Changing a nanobody against a bacterial dehydratase

The target is 3-hydroxyacyl-[acyl-carrier-protein] dehydratase from Micromonospora sp. Llam0, a type of enzyme used in making fatty acids. The site combines an exposed strand edge with neighbouring helices and loops. The binder is a nanobody, numbered sequentially rather than by an antibody scheme.

Target sequence: MTPLDRVLEIQPGRRGVAIMNIPATLSLFDSHFPRFPVLPGVLLLQAMARLSSRVVGDGWRLRAAHRIQFRRFVQPGDQVVITAEVTADTDEVIELRAKAQIADSTVATARRLVLERV

Starting nanobody: QVQLVESGGGSVQPGGSLRLSCVVSGYTLNILAIGWFRQVPGKGLEWVSGIRRSTGTTYYADSVKGRFTISQDNAKNTVYLQMNSLKPEDTAMYYCAALKKSKEPKGYDLYWGKGTQVTVSS

Predicted starting complex, target first:
């Protein structure tokens, strides 16, 4: 599954912006998750992680994501703008913050994504 | 605070099976869900499967439905991923992850293990 539909900007090692369109026919919404908000949030986390990998390049993997907040659920047909920004860069660890927005409204944040060398 | 240790990876031929284990330790209170993700070097992180701790309800990505089964043994604080009918495209580093409710309102933390390699090749 490829969660990013269009990358709008990559400043290598600094930040990235991308668009993810929530499919109208995504099976996650059809049968299993009327009351489990975390699984629509999995799509957002995957998008944040993928964008973060595009920002930092090959050789890094997600180790942890902290202070993840879902302010509201995405729905089929939503267009989500994902932003990821490097906040710390050492030889062993890169940290980013990420957010997901629909129009002007933030729907999810991850305040600290921790990537480590592979 | 939360530690996860994966095991059970290895090399198999297409059509083979493997069973991954994830032992969860530390402060496990308020863990809402445990699941599996996978990553192929140079590609994105892909969610594979999850289980809700309170109900035992299971969830699967479309790419693995019917082939993979997630289960838990609460007495051993262990989550398993039974992987059948493996394909070369299942080759990845598999990570166990725990979603825990954080102290912040509507906040969560996600903890990862270090992963276990699964290689499916002829």
């Amino acid at each position: 599954m490829t969660p990013l539909d269009r990358v709008l900007e990559i400043q290598p090692g600094r930040r990235g912006v991308a668009i993810m369109n929530i499919p109208a026919t995504l099976s996650l919404f059809d049968s299993h998750f009327p009351r489990f908000p975390v699984l629509p949030g999995v799509l957002l986390l995957q998008a944040m992680a993928r964008l973060s990998s595009r920002v930092v390049g090959d050789g890094w993997r997600l180790r942890a994501a902290h202070r993840i907040q879902f302010r509201r659920f995405v729905q089929p047909g939503d267009q989500v703008v994902i932003t990821a920004e490097v906040t710390a860069d050492t030889d062993e660890v890169i940290e980013l913050r990420a957010k997901a927005q629909i129009a002007d409204s933030t729907v999810a944040t991850a305040r600290r994504l921790v990537l480590e060398r592979v | 605070q939360v530690q996860l240790v994966e095991s059970g990876g290895g090399s198999v031929q297409p059509g083979g099976s493997l069973r991954l284990s994830c032992v969860v330790s530390g402060y496990t209170l308020n863990i809402l869900a445990i699941g599996w993700f996978r990553q192929v070097p140079g590609k994105g992180l892909e969610w594979v499967s999850g289980i809700r701790r309170s109900t035992g309800t299971t969830y699967y990505a479309d790419s693995v439905k019917g082939r993979f089964t997630i289960s838990q043994d609460n007495a051993k604080n262990t989550v398993y991923l039974q992987m059948n009918s493996l394909k070369p495209e299942d080759t990845a580093m598999y990570y166990c992850a725990a979603l825990k409710k954080s102290k912040e309102p509507k906040g969560y933390d996600l903890y990862w293990g270090k992963g276990t390699q699964v290689t499916v090749s002829s």

Every structure here, and every gain, loss or tie, comes from computation rather than measurement.

In the starting model, the binder's CDR3 loop and the framework after it run alongside target R61 to F70, hydrogen bonding backbone to backbone. Binder F37 and W47 rest on target V42, and CDR2 lies near target F36. This design is the current lead as the rounds begin.

1. Changing L to I at position 32 is predicted to leave binding about the same. Neither side chain makes steady contact from this CDR1 position. The pose shifts, trading some contacts for others with no net benefit, and the current lead stays.

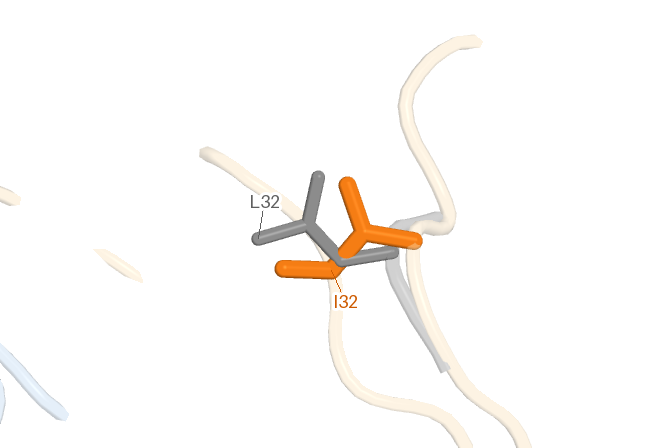
L to I at position 32, with no target residue close enough to draw; close-ups show the old side chain in gray, the new in orange and target residues in blue. The close-ups each come from a single predicted structure, whose polar contacts are dashed; a bond that most other predictions lack is treated as absent in the text.

2. L to K at position 110 is expected to hurt. In CDR3, L110 forms a backbone hydrogen bond with target A65, while the lysine variant has no reliable pose. A long, charged side chain may fit poorly where the chains pair.

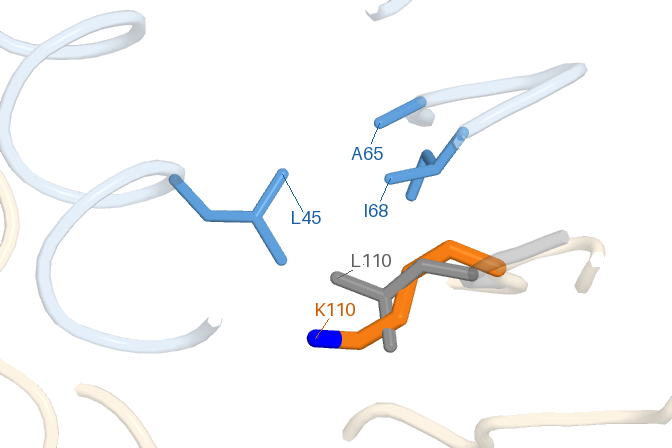
L to K at position 110, laid onto the earlier pose beside target L45, A65 and I68.

3. Swapping L for V at position 99 is predicted to diminish binding. L99, in CDR3, only grazes target V38, and the variant cannot be placed with confidence. So light a contact does not explain the loss.

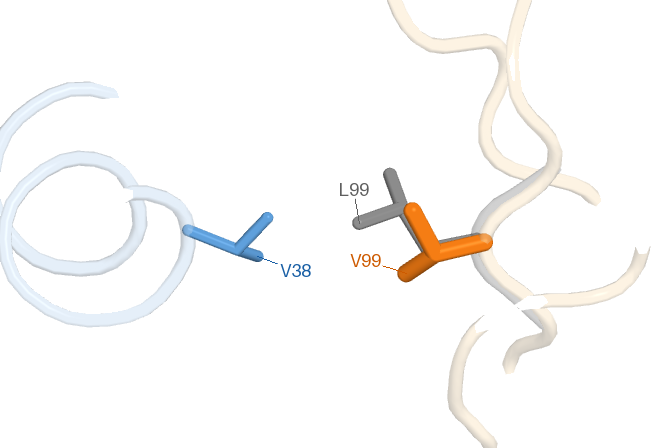
L to V at position 99, laid onto the earlier pose beside target V38.

4. K to R at position 106 is expected to make little difference. The CDR3 lysine brushes target I68, Q69 and F70. Arginine preserves the charge, but its modelled pose is uncertain, so the tie deserves caution.

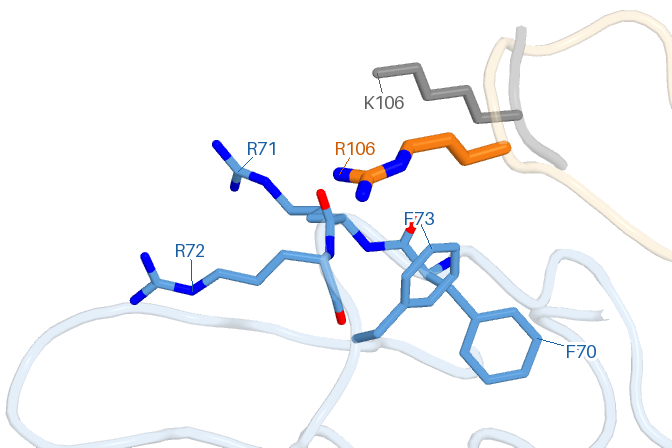
K to R at position 106, laid onto the earlier pose near target F70, R71, R72 and F73.

5. With L to A at position 99, predicted binding holds steady. Alanine settles against target V38, and binder Y108 gains packing on P37 and V38, though binder Y59 leaves target F33. Since alanine is tolerated, valine's trouble may be its branching next to the backbone rather than lost bulk. The current lead keeps leucine.

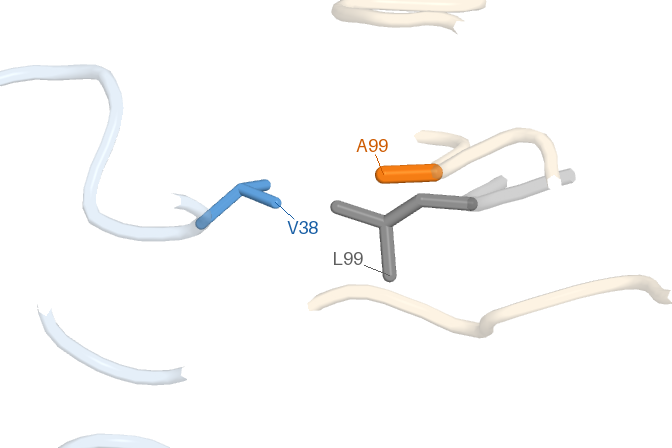
L to A at position 99, with target V38.

6. S to G at position 102 is predicted to boost binding. Neither residue steadily touches the target, but the pose shifts and binder G113 gains a backbone hydrogen bond to target R61. Glycine's flexibility may let CDR3 settle more comfortably. This variant becomes the current lead.

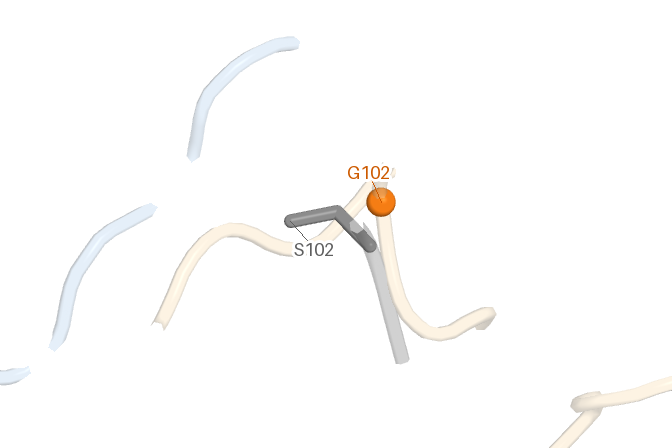
S to G at position 102, with no target residue close enough to draw.

7. Replacing D with N at position 109 is expected to be neutral. The CDR3 aspartate hydrogen bonds to target H66 and the backbone of R67, whereas asparagine only skims I68 and Q69. The pose moves, and binder E104 and Y108 lose their bonds to R67. New framework contacts with target F36, L45 and Q46 may compensate.

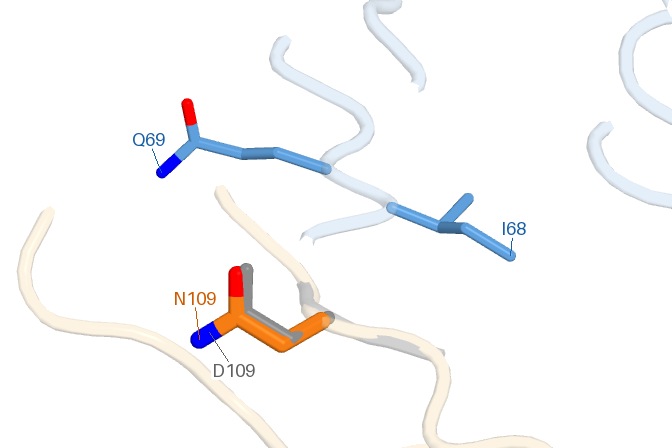
D to N at position 109, with the old binder laid onto the new pose beside target I68 and Q69.

8. E to P at position 104 leaves predicted binding much as it was. The CDR3 glutamate lies against target R67 and forms a salt bridge, while proline makes no lasting contact. That charge pair appears dispensable, perhaps because water competes for it.

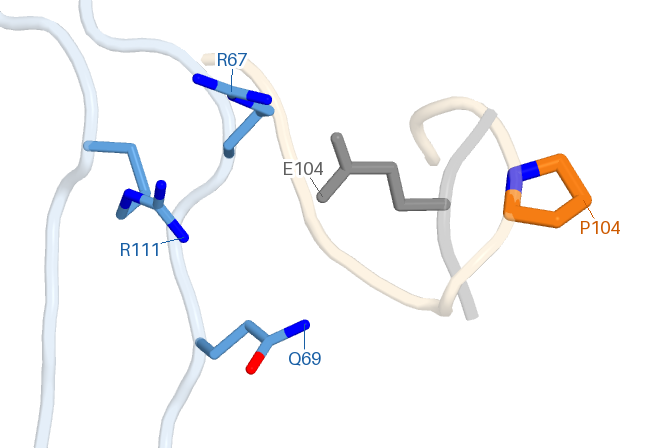
E to P at position 104, with target R67, Q69 and R111.

9. D to G at position 109 is expected to hurt. Glycine gives up the hydrogen bonds to target H66 and R67 and merely grazes I68. The pose shifts, and binder E104 and Y108 again let go of R67. Asparagine suffered similar losses without penalty, so glycine may additionally leave this stretch too flexible.

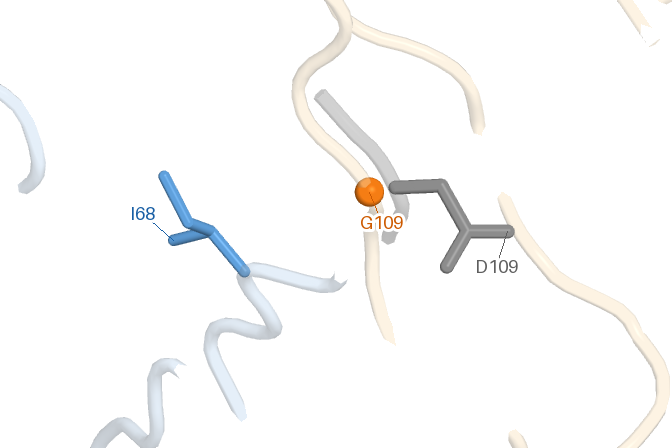
D to G at position 109, with the old binder laid onto the new pose beside target I68.

10. Y to F at position 59 has no clear predicted effect. Without its hydroxyl, this CDR2 ring rests on target F36 instead of L39, exchanging one hydrophobic partner for another.

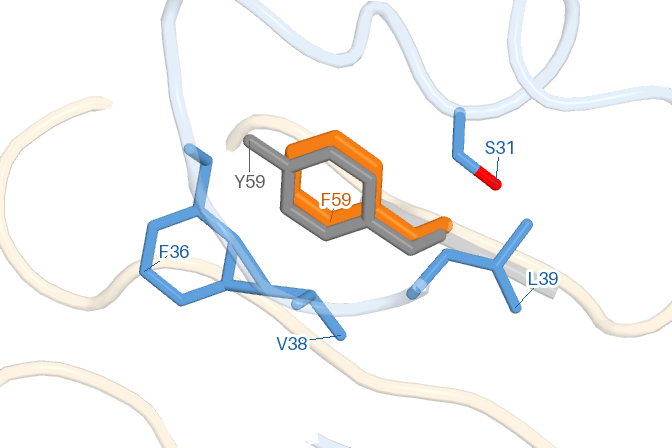
Y to F at position 59, with target S31, F36, V38 and L39.

11. Changing G to T at position 107 is predicted to boost binding greatly. Glycine hardly reaches target I68 and Q69, while threonine packs against R67. Threonine also favors an extended backbone, which may steady CDR3 along the target strand. Although binder K43 loses its backbone hydrogen bond to target R50, this is the new current lead.

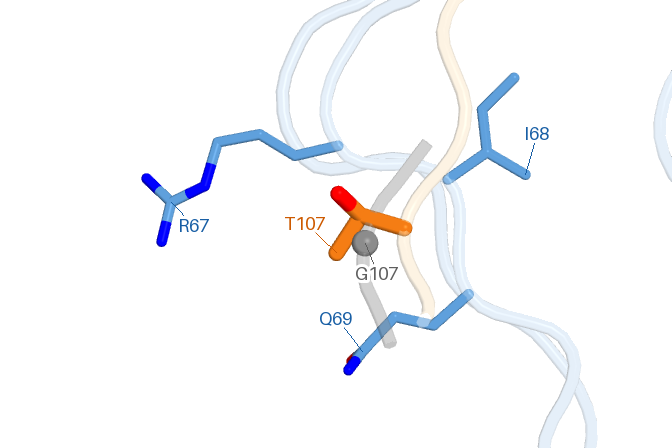
G to T at position 107, with target R67, I68 and Q69.

12. E to I at position 104 is expected to neither help nor hurt. Nonpolar packing on target R67 replaces the salt bridge, and binder K43 regains its bond to target R50. Again the negative charge looks optional, though the current lead retains it.

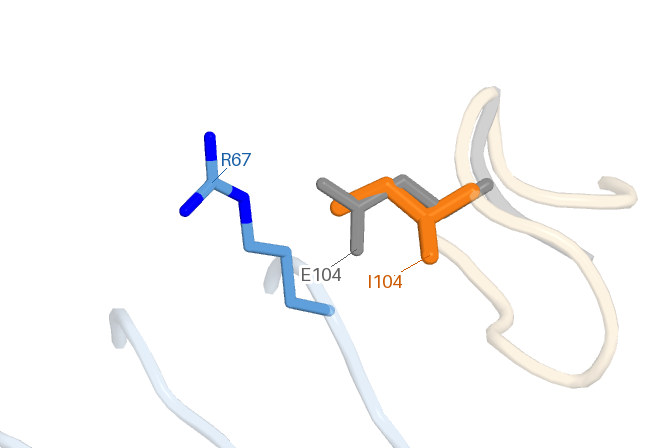
E to I at position 104, with target R67.

13. L to R at position 110 is predicted to diminish binding sharply. Where leucine held a backbone bond to target A65, arginine yields no dependable pose. As with lysine, the likely difficulty is fitting length and charge into a largely nonpolar spot.

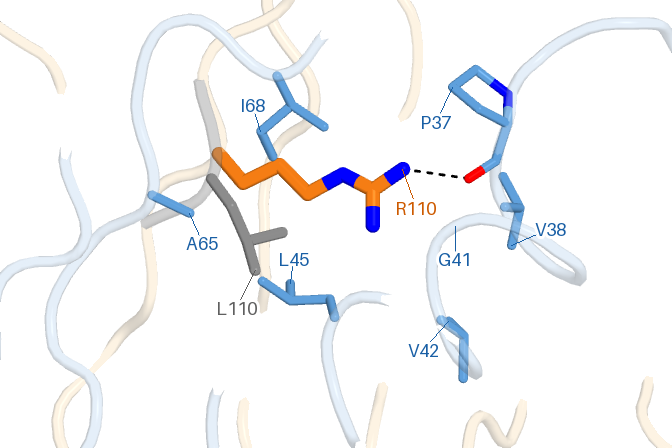
L to R at position 110, with nearby target residues including V42, L45, A65 and I68.

14. K to P at position 106 is expected to hurt. Both residues brush target I68 and Q69, but in the framework, binder L45 loses its bond to target R50, and binder W47 comes away from V42 and Q46. Proline may constrain the loop in a way that unseats this distant patch.

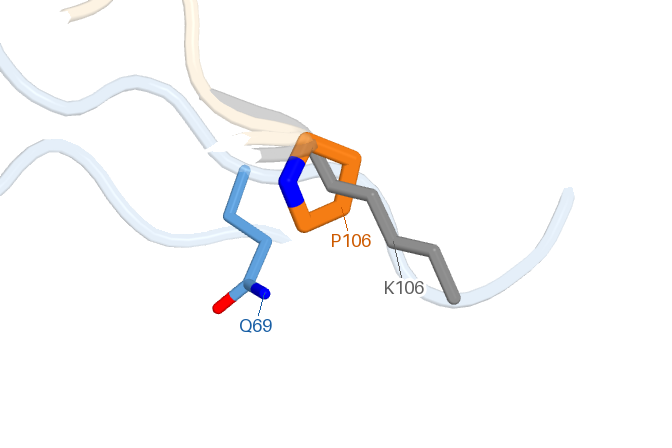
K to P at position 106, with target Q69.

15. Y to G at position 108 brings a large predicted drop in binding. Glycine keeps the backbone hydrogen bonds to target R67 and I68 but loses tyrosine's packing on F70. A new contact between binder L32 and target F36 does not make up for it. The ring probably matters, both for covering hydrophobic surface and for firming up the strand.

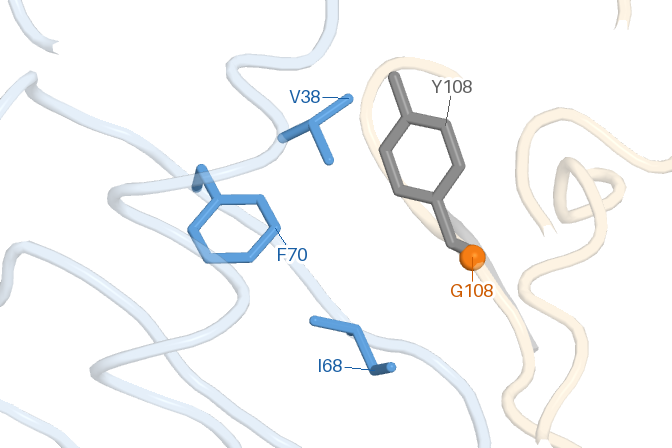
Y to G at position 108, with target V38, I68 and F70.

16. L to A at position 110 is expected to help a great deal, and the variant becomes the current lead. The backbone bond to target A65 survives. Binder Y111 now packs on target A64, binder L45 on A49, and binder K65 hydrogen bonds to S27, while binder F37 leaves V42 and D109 leaves H66. Together with the lysine and arginine results, this suggests a cramped spot where a small side chain lets the surfaces close.

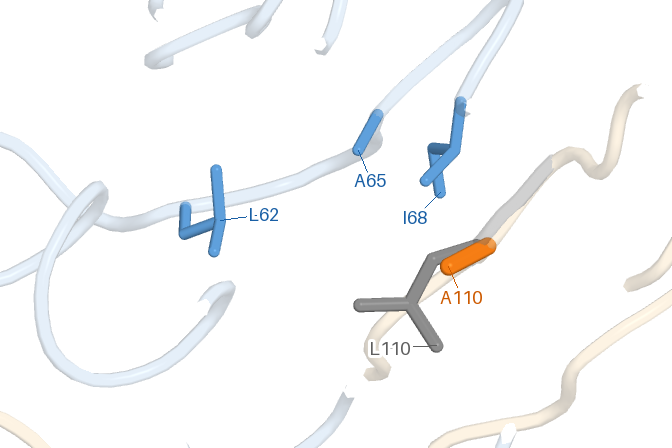
L to A at position 110, with target L62, A65 and I68.

17. Swapping R for I at position 52 is predicted to change little. The CDR2 arginine lies against target F36, but isoleucine makes no steady contact, and binder L45 slips off target A49. Neither contact seems essential.

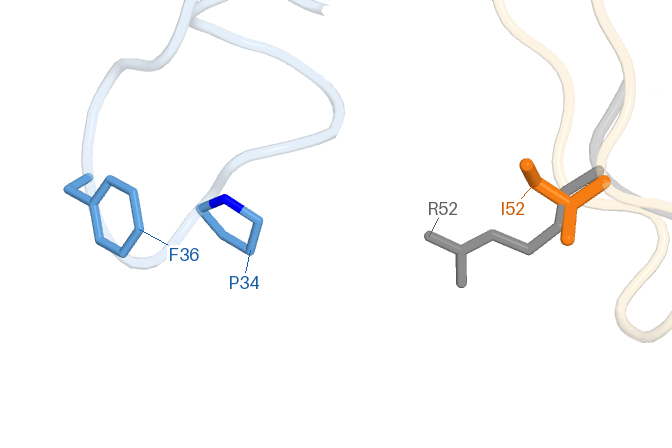
R to I at position 52, with target P34 and F36.

18. R to K at position 52 is expected to leave binding level. Lysine keeps the positive charge and the packing on target F36, so the interface is offered little that is new.

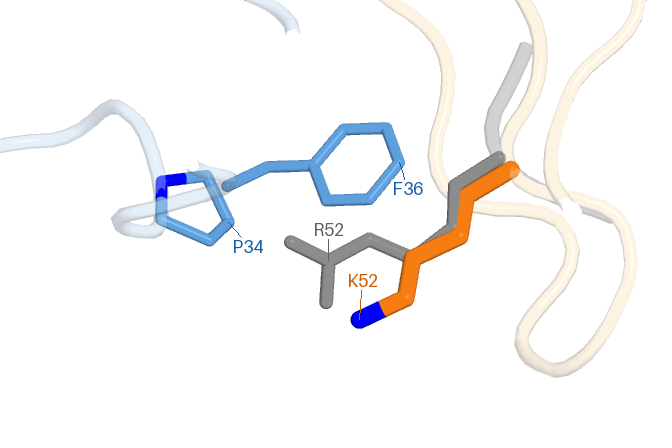
R to K at position 52, with target P34 and F36.

19. Y to F at position 59, now made in the current lead, comes out even in predicted binding. Tyrosine touches target L39, and phenylalanine touches both L39 and F36. The extra contact brings no clear advantage, and tyrosine stays.

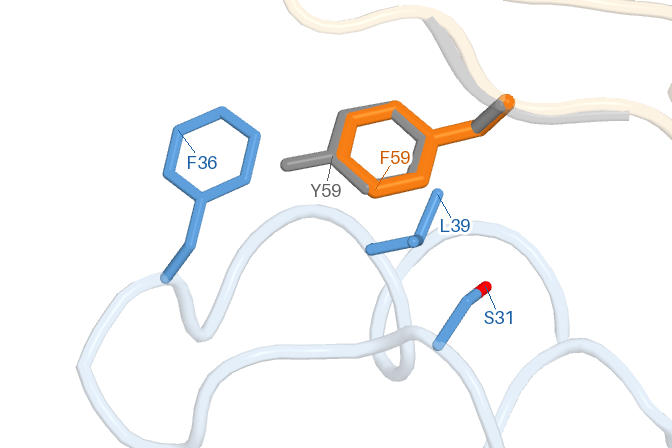
Y to F at position 59, with target S31, F36 and L39.

The best design is the one from round 16, carrying S to G at position 102, G to T at position 107 and L to A at position 110, all in CDR3. It is predicted to bind far better than the start, with a confidently modelled interface.

Final nanobody: QVQLVESGGGSVQPGGSLRLSCVVSGYTLNILAIGWFRQVPGKGLEWVSGIRRSTGTTYYADSVKGRFTISQDNAKNTVYLQMNSLKPEDTAMYYCAALKKGKEPKTYDAYWGKGTQVTVSS

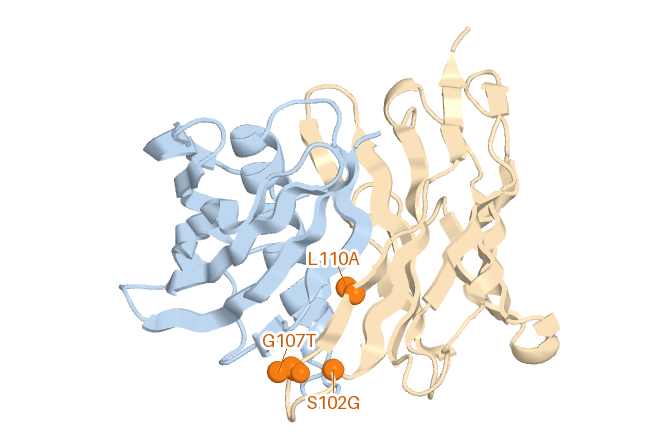
The final complex, with the target in pale blue, the binder in pale orange and side chains that differ from the start as orange spheres.

The predictions favor a binder that pairs its backbone with the target's strand edge, through Y108 to R67 and I68, A110 to A65, and W112 to R63. Along that stretch they favor threonine over glycine at binder position 107, where it ends up against target Q69, and tyrosine at 108 to cover P37 and F70. Position 109 suits aspartate or asparagine, and 110 is best kept small. Earlier in the loop, glycine is preferred to serine at 102. The framework supplies a further patch, with binder W47 on target M1, L28 and V42, and binder L45 on A49, although neither position was varied.

Binder positions 52, 59 and 104 tolerate the substitutions tried, even those that remove a salt bridge or a ring contact. The predictions argue against long, positively charged side chains at 110, glycine at 108 or 109, proline at 106 and valine at 99.